# Shaping a minibinder against an oxidase-family domain

The starting design is a 71-residue minibinder, two helices joined by a loop. It rests mainly through its second helix against the target, a pyridoxamine 5'-phosphate oxidase N-terminal domain-containing protein.

Target: MAWWSDLVESEPEFAARVRARFQVRKHGTMATLRRDGSPRISGTEVDFAADGQLRLGSMAGALKALDLRRDPRVALHCPTEDTPEDDPGSWAGDAKIAGVAHEEPPAEDGSHRFRVELTEVVLTRVGDPPDHLVIESWHPGRGLHRRERR

Starting design: MSEELREEIEKLKKKNEKEMRKYLKKELKKYRKAKKNGEDPQVSEASLIAYIYEEFEDRFEGRVEQLEDKQ

Predicted complex (target, then binder):
């Protein structure tokens, strides 16, 4: 079982880059499973909490929270940004997180809280120098795997 | 769908809309204060409004699902 703090401990630079991609805008994208197993896409705020953990929240009774109670598998995509046309090498990259949501006691306002167990974390970014792509994927037990594309 | 269930869903819808308007007013006040103070909330006003509408719609639909499951 791997938590955000475990990733930070083992791969601090990778974790920091992933976090930065998720914090570029207030809301990212979350995928959950409907009752019939089909996907649901929702907006969400991905919370990199002060205790070093990754959390998701939702209003009490929200469909996305009911989805996670029934089937806790979750996927997250960072907010997307366009590459500047006059500086394509400045693209900050994309990050994705797949995991399992573990429900915690609700917040003071009654909203749902989930702590995310990590199953896969992927970062795609521009390398240095910015003439190639770097694709990094991390899995519990297997660690970080890095590919370059020229 | 029974008439009783339709009435409960309608009551829930009206309550949800009232709560959404109250929440939106409070959040926009905070947003505009942050912008006035030179802070970057990392979201446009239009995007924040859309997000809040979607959050309350998701909540409404979840509450309807729970109500229907009791039938």
């Amino acid at each position: 079982m791997a938590w955000w703090s475990d990733l930070v401990e083992s791969e601090p630079e990778f974790a920091a880059r992933v976090r930065a991609r998720f914090q570029v805008r207030k809301h990212g994208t979350m995928a959950t499973l409907r009752r019939d197993g089909s996907p649901r896409i929702s907006g969400t705020e991905v919370d990199f909490a002060a205790d070093g953990q990754l959390r998701l929240g939702s209003m009490a009774g929200a469909l996305k929270a009911l989805d996670l109670r029934r089937d806790p598998r979750v996927a997250l995509h960072c907010p997307t940004e366009d590459t500047p046309e006059d500086d394509p090498g400045s693209w900050a990259g994309d990050a994705k997180i797949a995991g399992v949501a573990h429900e915690e006691p609700p917040a003071e306002d009654g909203s749902h809280r989930f702590r995310v167990e990590l199953t896969e974390v992927v970062l795609t970014r521009v390398g240095d120098p910015p003439d190639h792509l770097v694709i990094e994927s991390w899995h519990p037990g297997r660690g970080l795997h890095r590919r370059e594309r020229r | 769908m029974s008439e009783e269930l339709r009435e409960e869903i309608e009551k829930l819808k009206k309550k949800n809309e009232k709560e959404m308007r109250k929440y939106l007013k409070k959040e926009l006040k905070k947003y505009r204060k942050a912008k006035k103070n030179g802070e970057d909330p990392q979201v446009s006003e239009a995007s924040l409004i859309a997000y809040i509408y979607e959050e309350f719609e998701d909540r409404f639909e979840g509450r309807v699902e729970q109500l229907e499951d009791k039938q």

The binder's loop lies beside target K26. Along its second helix, Y51 meets target H27, G43 and T44, the next turns cover target M59 and A62 through K64, and the acidic end reaches target R35. All structures and binding outcomes here are computational estimates, and none has been measured.

## Y51D and F56Y

Binder Y51 lies against target H27, G43 and T44, and binder F56 against target M59. What happens when they become aspartate and tyrosine, respectively?

The variant is predicted to bind far more weakly, and it cannot be placed reliably on the target. Trading a broad ring for a small charge may be costly, though the added hydroxyl at 56 could also matter.

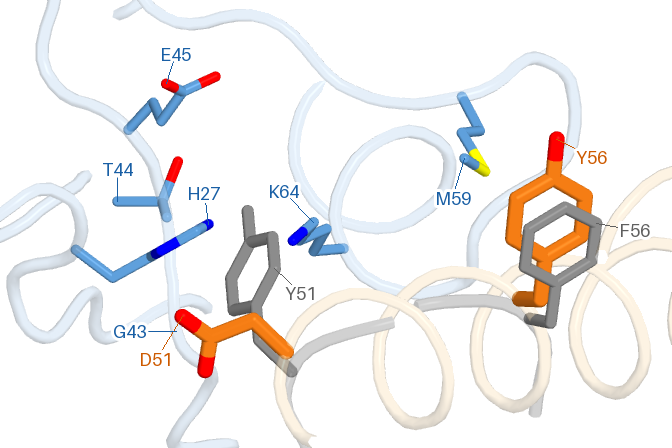
Y51D and F56Y, with old side chains gray, new ones orange, and target residues including H27, T44 and M59 blue. These views use one predicted model apiece and draw its polar contacts as dashes; the description keeps to bonds found in a majority of the models.

## P41M and Y51I

What if binder P41, which only grazes target K26, becomes methionine, while isoleucine replaces binder Y51 beside target H27?

Predicted binding is much worse, with no dependable docking arrangement. Isoleucine lacks a flat face, and removing proline may loosen the loop; either could be responsible.

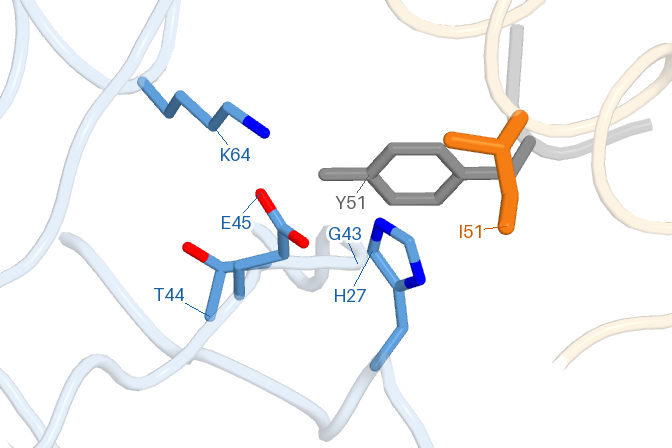
Y51I beside target H27, G43 and T44.

## D58V

Binder D58 touches target A62 and L63 and hydrogen-bonds to the backbone of target L63 and K64. How does valine, of similar size, fare here?

It is expected to reduce affinity sharply. The packing and the backbone-to-backbone bond with target L63 survive, but the side-chain hydrogen bonds vanish. The carboxylate probably satisfies exposed backbone NH groups, which valine cannot do.

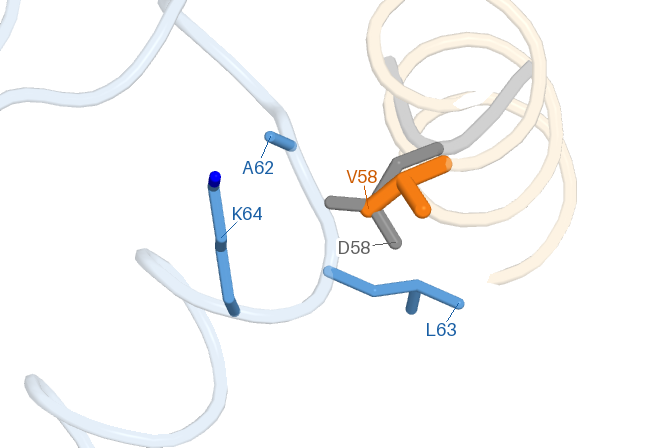
D58V with target A62, L63 and K64.

## E55Q and F56P

Binder E55 and F56 both touch target M59, and the glutamate forms a salt bridge with target K64. What follows from glutamine at 55 and proline at 56?

This variant is far inferior by the score, and its position on the target is uncertain. Proline within a helix is the natural suspect, although this pair does not isolate it.

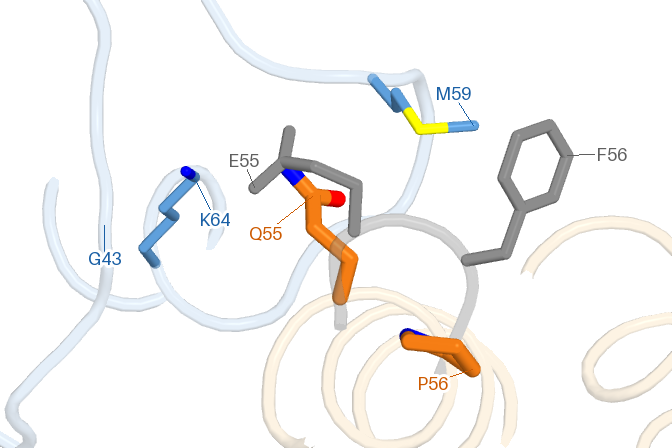
E55Q and F56P near target G43, M59 and K64.

## V43K

In the binder's loop, V43 leans against target K26. What does lysine do in its place?

Binding is predicted to be much weaker, and no trustworthy complex emerges. A positive charge near target R25 and K26 plausibly brings repulsion.

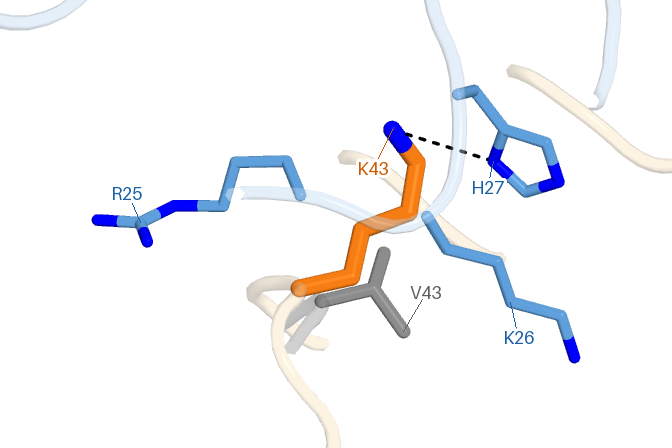
V43K beside target R25, K26 and H27.

## Y51V

Suppose binder Y51, spanning target H27, G43 and T44, becomes valine with nothing else altered. Which way does the prediction move?

The variant is predicted to bind worse. Valine still reaches target H27 but loses G43 and T44, suggesting that this surface needs a larger side chain to cover it.

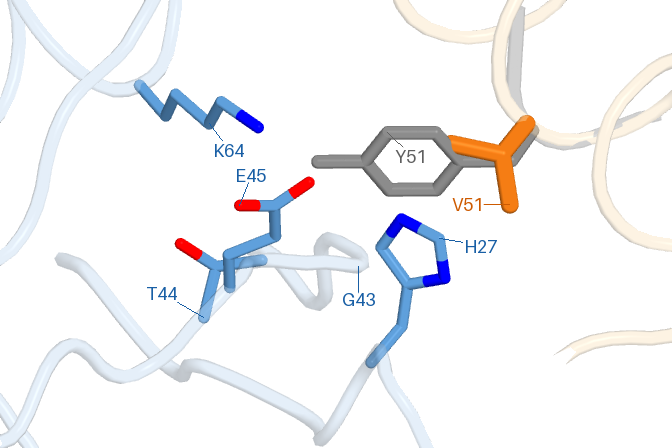
Y51V with target H27, G43 and T44.

## R59Q

Binder R59 rests against target M59. What comes of exchanging it for the shorter, neutral glutamine?

The variant is predicted to bind more tightly and replaces the start as the best design so far. Glutamine keeps the contact with target M59 and adds a hydrogen bond to the backbone of target A60, a likely source of the gain. R59Q is carried forward.

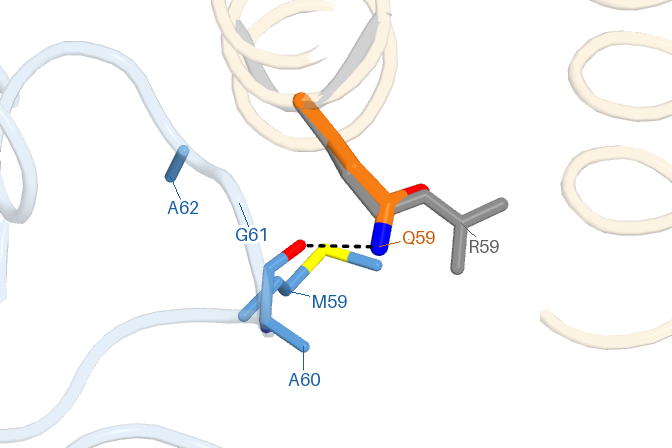
R59Q alongside target M59, A60, G61 and A62.

## E55A, F56W and E65P

Binder E55 and F56 flank target M59, while binder E55 and E65 pair with target K64 and R35, respectively. How do alanine at 55, tryptophan at 56 and proline at 65 fare together?

They are expected to reduce affinity greatly, leaving no convincing placement. Lost salt bridges, a bulkier ring and a disturbed helix could each contribute.

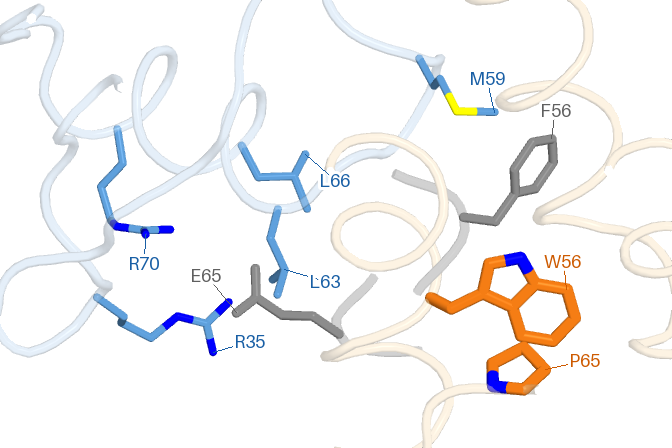
E65P and F56W, laid onto the earlier design's pose, near target R35, M59 and L63.

## L48M, Y51L and D58F

Binder L48 brushes target H27, binder Y51 covers that histidine and its neighbours, and binder D58 bonds to the target backbone at L63 and K64. What if they become methionine, leucine and phenylalanine?

Much weaker binding is predicted, without a reliable bound structure. Given the earlier single substitutions at 51 and 58, losing the tyrosine and the carboxylate are both plausible causes.

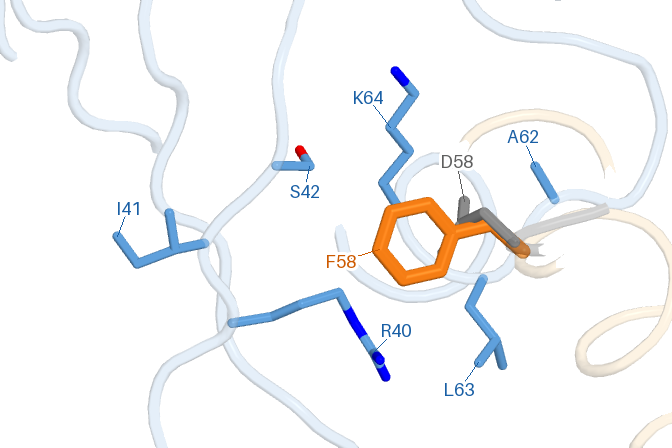
D58F among target R40, I41, S42, L63 and K64.

## K13E

Binder K13 sits in the first helix and makes no lasting contact with the target. Does reversing its charge matter?

The variant is predicted to bind far worse. Glutamate makes no lasting contact either, so the contacts do not explain the result.

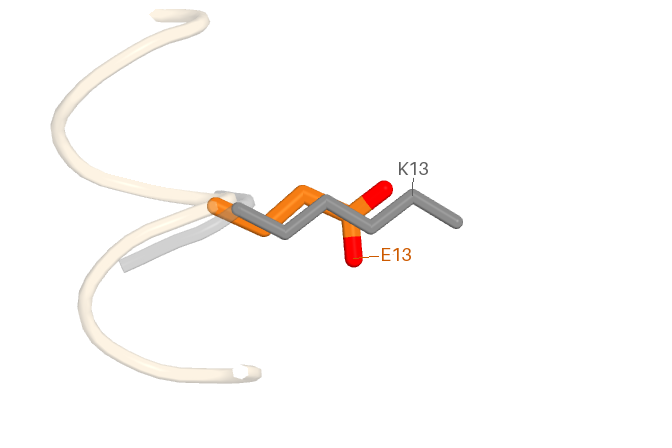
K13E, with no target residue close enough to draw.

## E65D

Binder E65 lies along target R35 and forms a salt bridge with it. What happens with the same charge on a shorter side chain?

Aspartate is inferior by the score. The salt bridge remains but the packing against target R35 goes, suggesting that charge alone is not enough here.

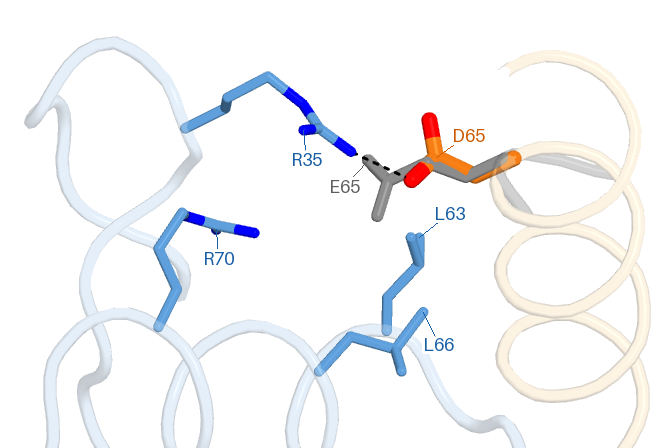
E65D near target R35, L63, L66 and R70.

## Y51S and G62Y

Binder Y51 covers target H27, G43 and T44, while binder G62 skims target G61, A62, L63 and L66. How does serine at 51 with tyrosine at 62 compare?

Predicted affinity falls steeply, and the binder finds no well-defined position. Serine may leave its patch uncovered, and tyrosine may not fit where glycine sat.

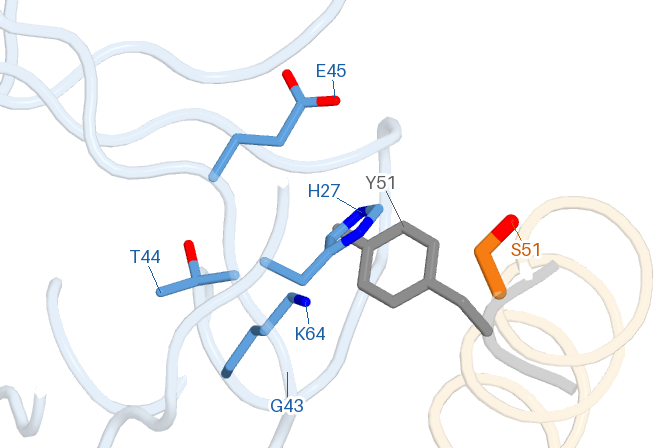
Y51S beside target H27, G43 and T44.

## E65Y

What if tyrosine replaces binder E65, the charged partner lying against target R35?

The variant is predicted to bind more weakly. Tyrosine hydrogen-bonds to target R35 and touches both it and target L63, but the salt bridge is gone. The ring may fit too awkwardly to repay that loss.

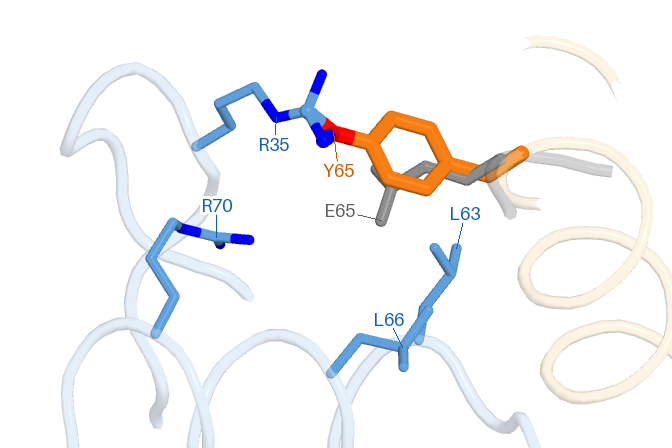
E65Y with target R35, L63, L66 and R70.

## Y51F and F56L

Binder Y51, at target H27, G43 and T44, loses its hydroxyl, and binder F56, at target M59, becomes leucine. What do these conservative substitutions do?

Together they are predicted to make binding much worse. Both new residues keep the same partners, so the contacts offer no clear explanation. The hydroxyl at 51, the ring at 56, or both may matter.

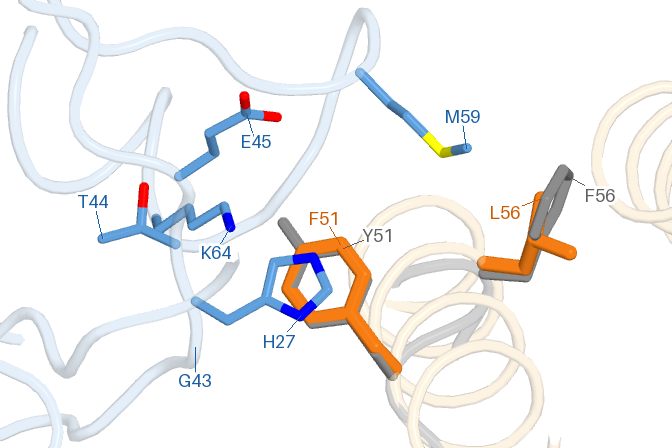
Y51F and F56L with target H27, G43, T44 and M59.

## K35L, Q42G and E55Q

Binder K35 has no persistent target contact. Binder Q42 touches target R25 and bonds to the backbone of target Q23 and K26, while binder E55 touches target M59 and pairs with target K64. What results from leucine, glycine and glutamine, respectively?

The combination is expected to enhance affinity, and all three join the best design so far. Binder L35 stays out of contact, binder G42 keeps only the backbone bond to target K26, and binder Q55 retains target M59 while hydrogen-bonding to target K64.

Elsewhere, binder E54 gains a bond to the backbone of target G43, while binder D58 loses its side-chain bonds and its packing against target L63. The helix may have settled differently, but no single substitution can take the credit.

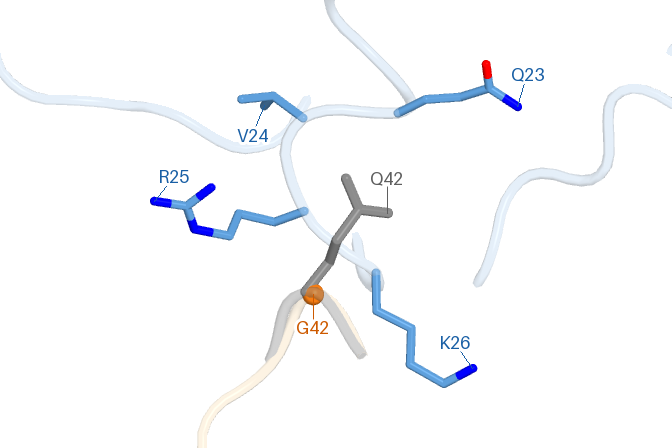
Q42G beside target Q23, V24, R25 and K26.

## F56L

Binder F56 still meets target M59. What does leucine do there as the only substitution?

It is predicted to bind worse than the best design so far. Leucine keeps target M59, binder Y23 also comes against that methionine, and binder D58 regains packing and a hydrogen bond with target L63. These gains do not explain the decline; perhaps an aromatic face simply suits methionine better.

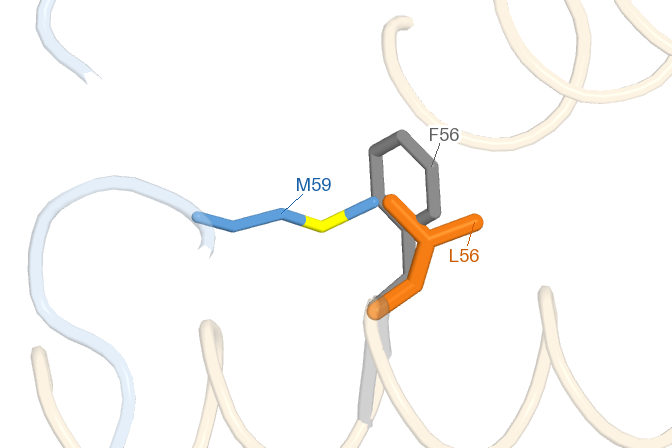
F56L next to target M59.

## S47D and E65Q

Binder S47 has no regular target partner, while binder E65 lies against target R35 and now forms salt bridges with target R35 and R70. What happens with aspartate at 47 and glutamine at 65?

The variant is superior by the score, and both substitutions are kept. Binder D47 has no regular partner either. Binder Q65 gives up the salt bridges and rests against target R35 and L63. Binder D58 regains packing with target A62 and L63 and a bond to the latter's backbone, while binder E61 loses contact with that leucine.

Glutamine may preserve a useful length, and the new aspartate may act at a distance, but their effects are not separated.

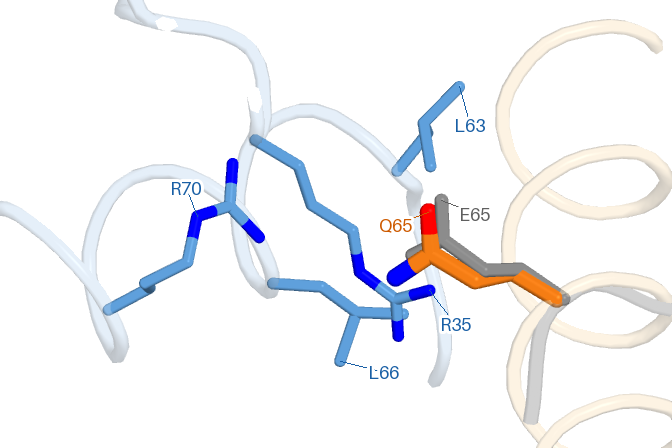
E65Q near target R35, L63, L66 and R70.

## What this target wants from a binder

The best design overall carries K35L, Q42G, S47D, E55Q, R59Q and E65Q. It is predicted to bind far better than the start, with a confidently modelled interface.

Final design: MSEELREEIEKLKKKNEKEMRKYLKKELKKYRKALKNGEDPGVSEADLIAYIYEQFEDQFEGRVQQLEDKQ

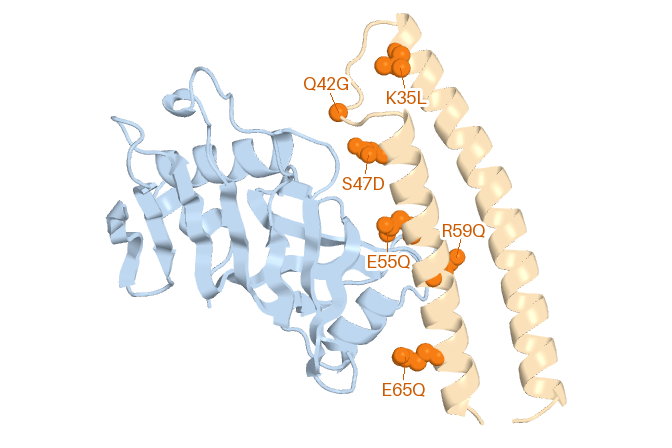
The whole final complex, with the target pale blue, the binder pale orange, and side chains that differ from the start as orange spheres.

The predictions favor two aromatic residues on the binder: tyrosine at 51 across target H27, G43 and T44, and phenylalanine at 56 against target M59. Every variant replacing either is predicted to bind worse.

They also favor polar side chains that reach the target's backbone: binder E54 to target G43, binder D58 to target L63 and K64, and binder Q59 to target A60. R59Q is the only gain traced to a single substitution. In the binder's loop, glycine at 42 suffices for the backbone bond to target K26, with valine at 43 against the same lysine.

Salt bridges appear partly negotiable. Glutamine serves at binder positions 55 and 65 in the combinations tried, while binder D69 keeps its pairing with target R35 and binder Q66 rests against target L66.

The predictions argue against lysine at binder position 43, valine at 58, and aspartate or tyrosine at 65. They also disfavor K13E, despite its distance from the target, and both combinations that put proline into the second helix.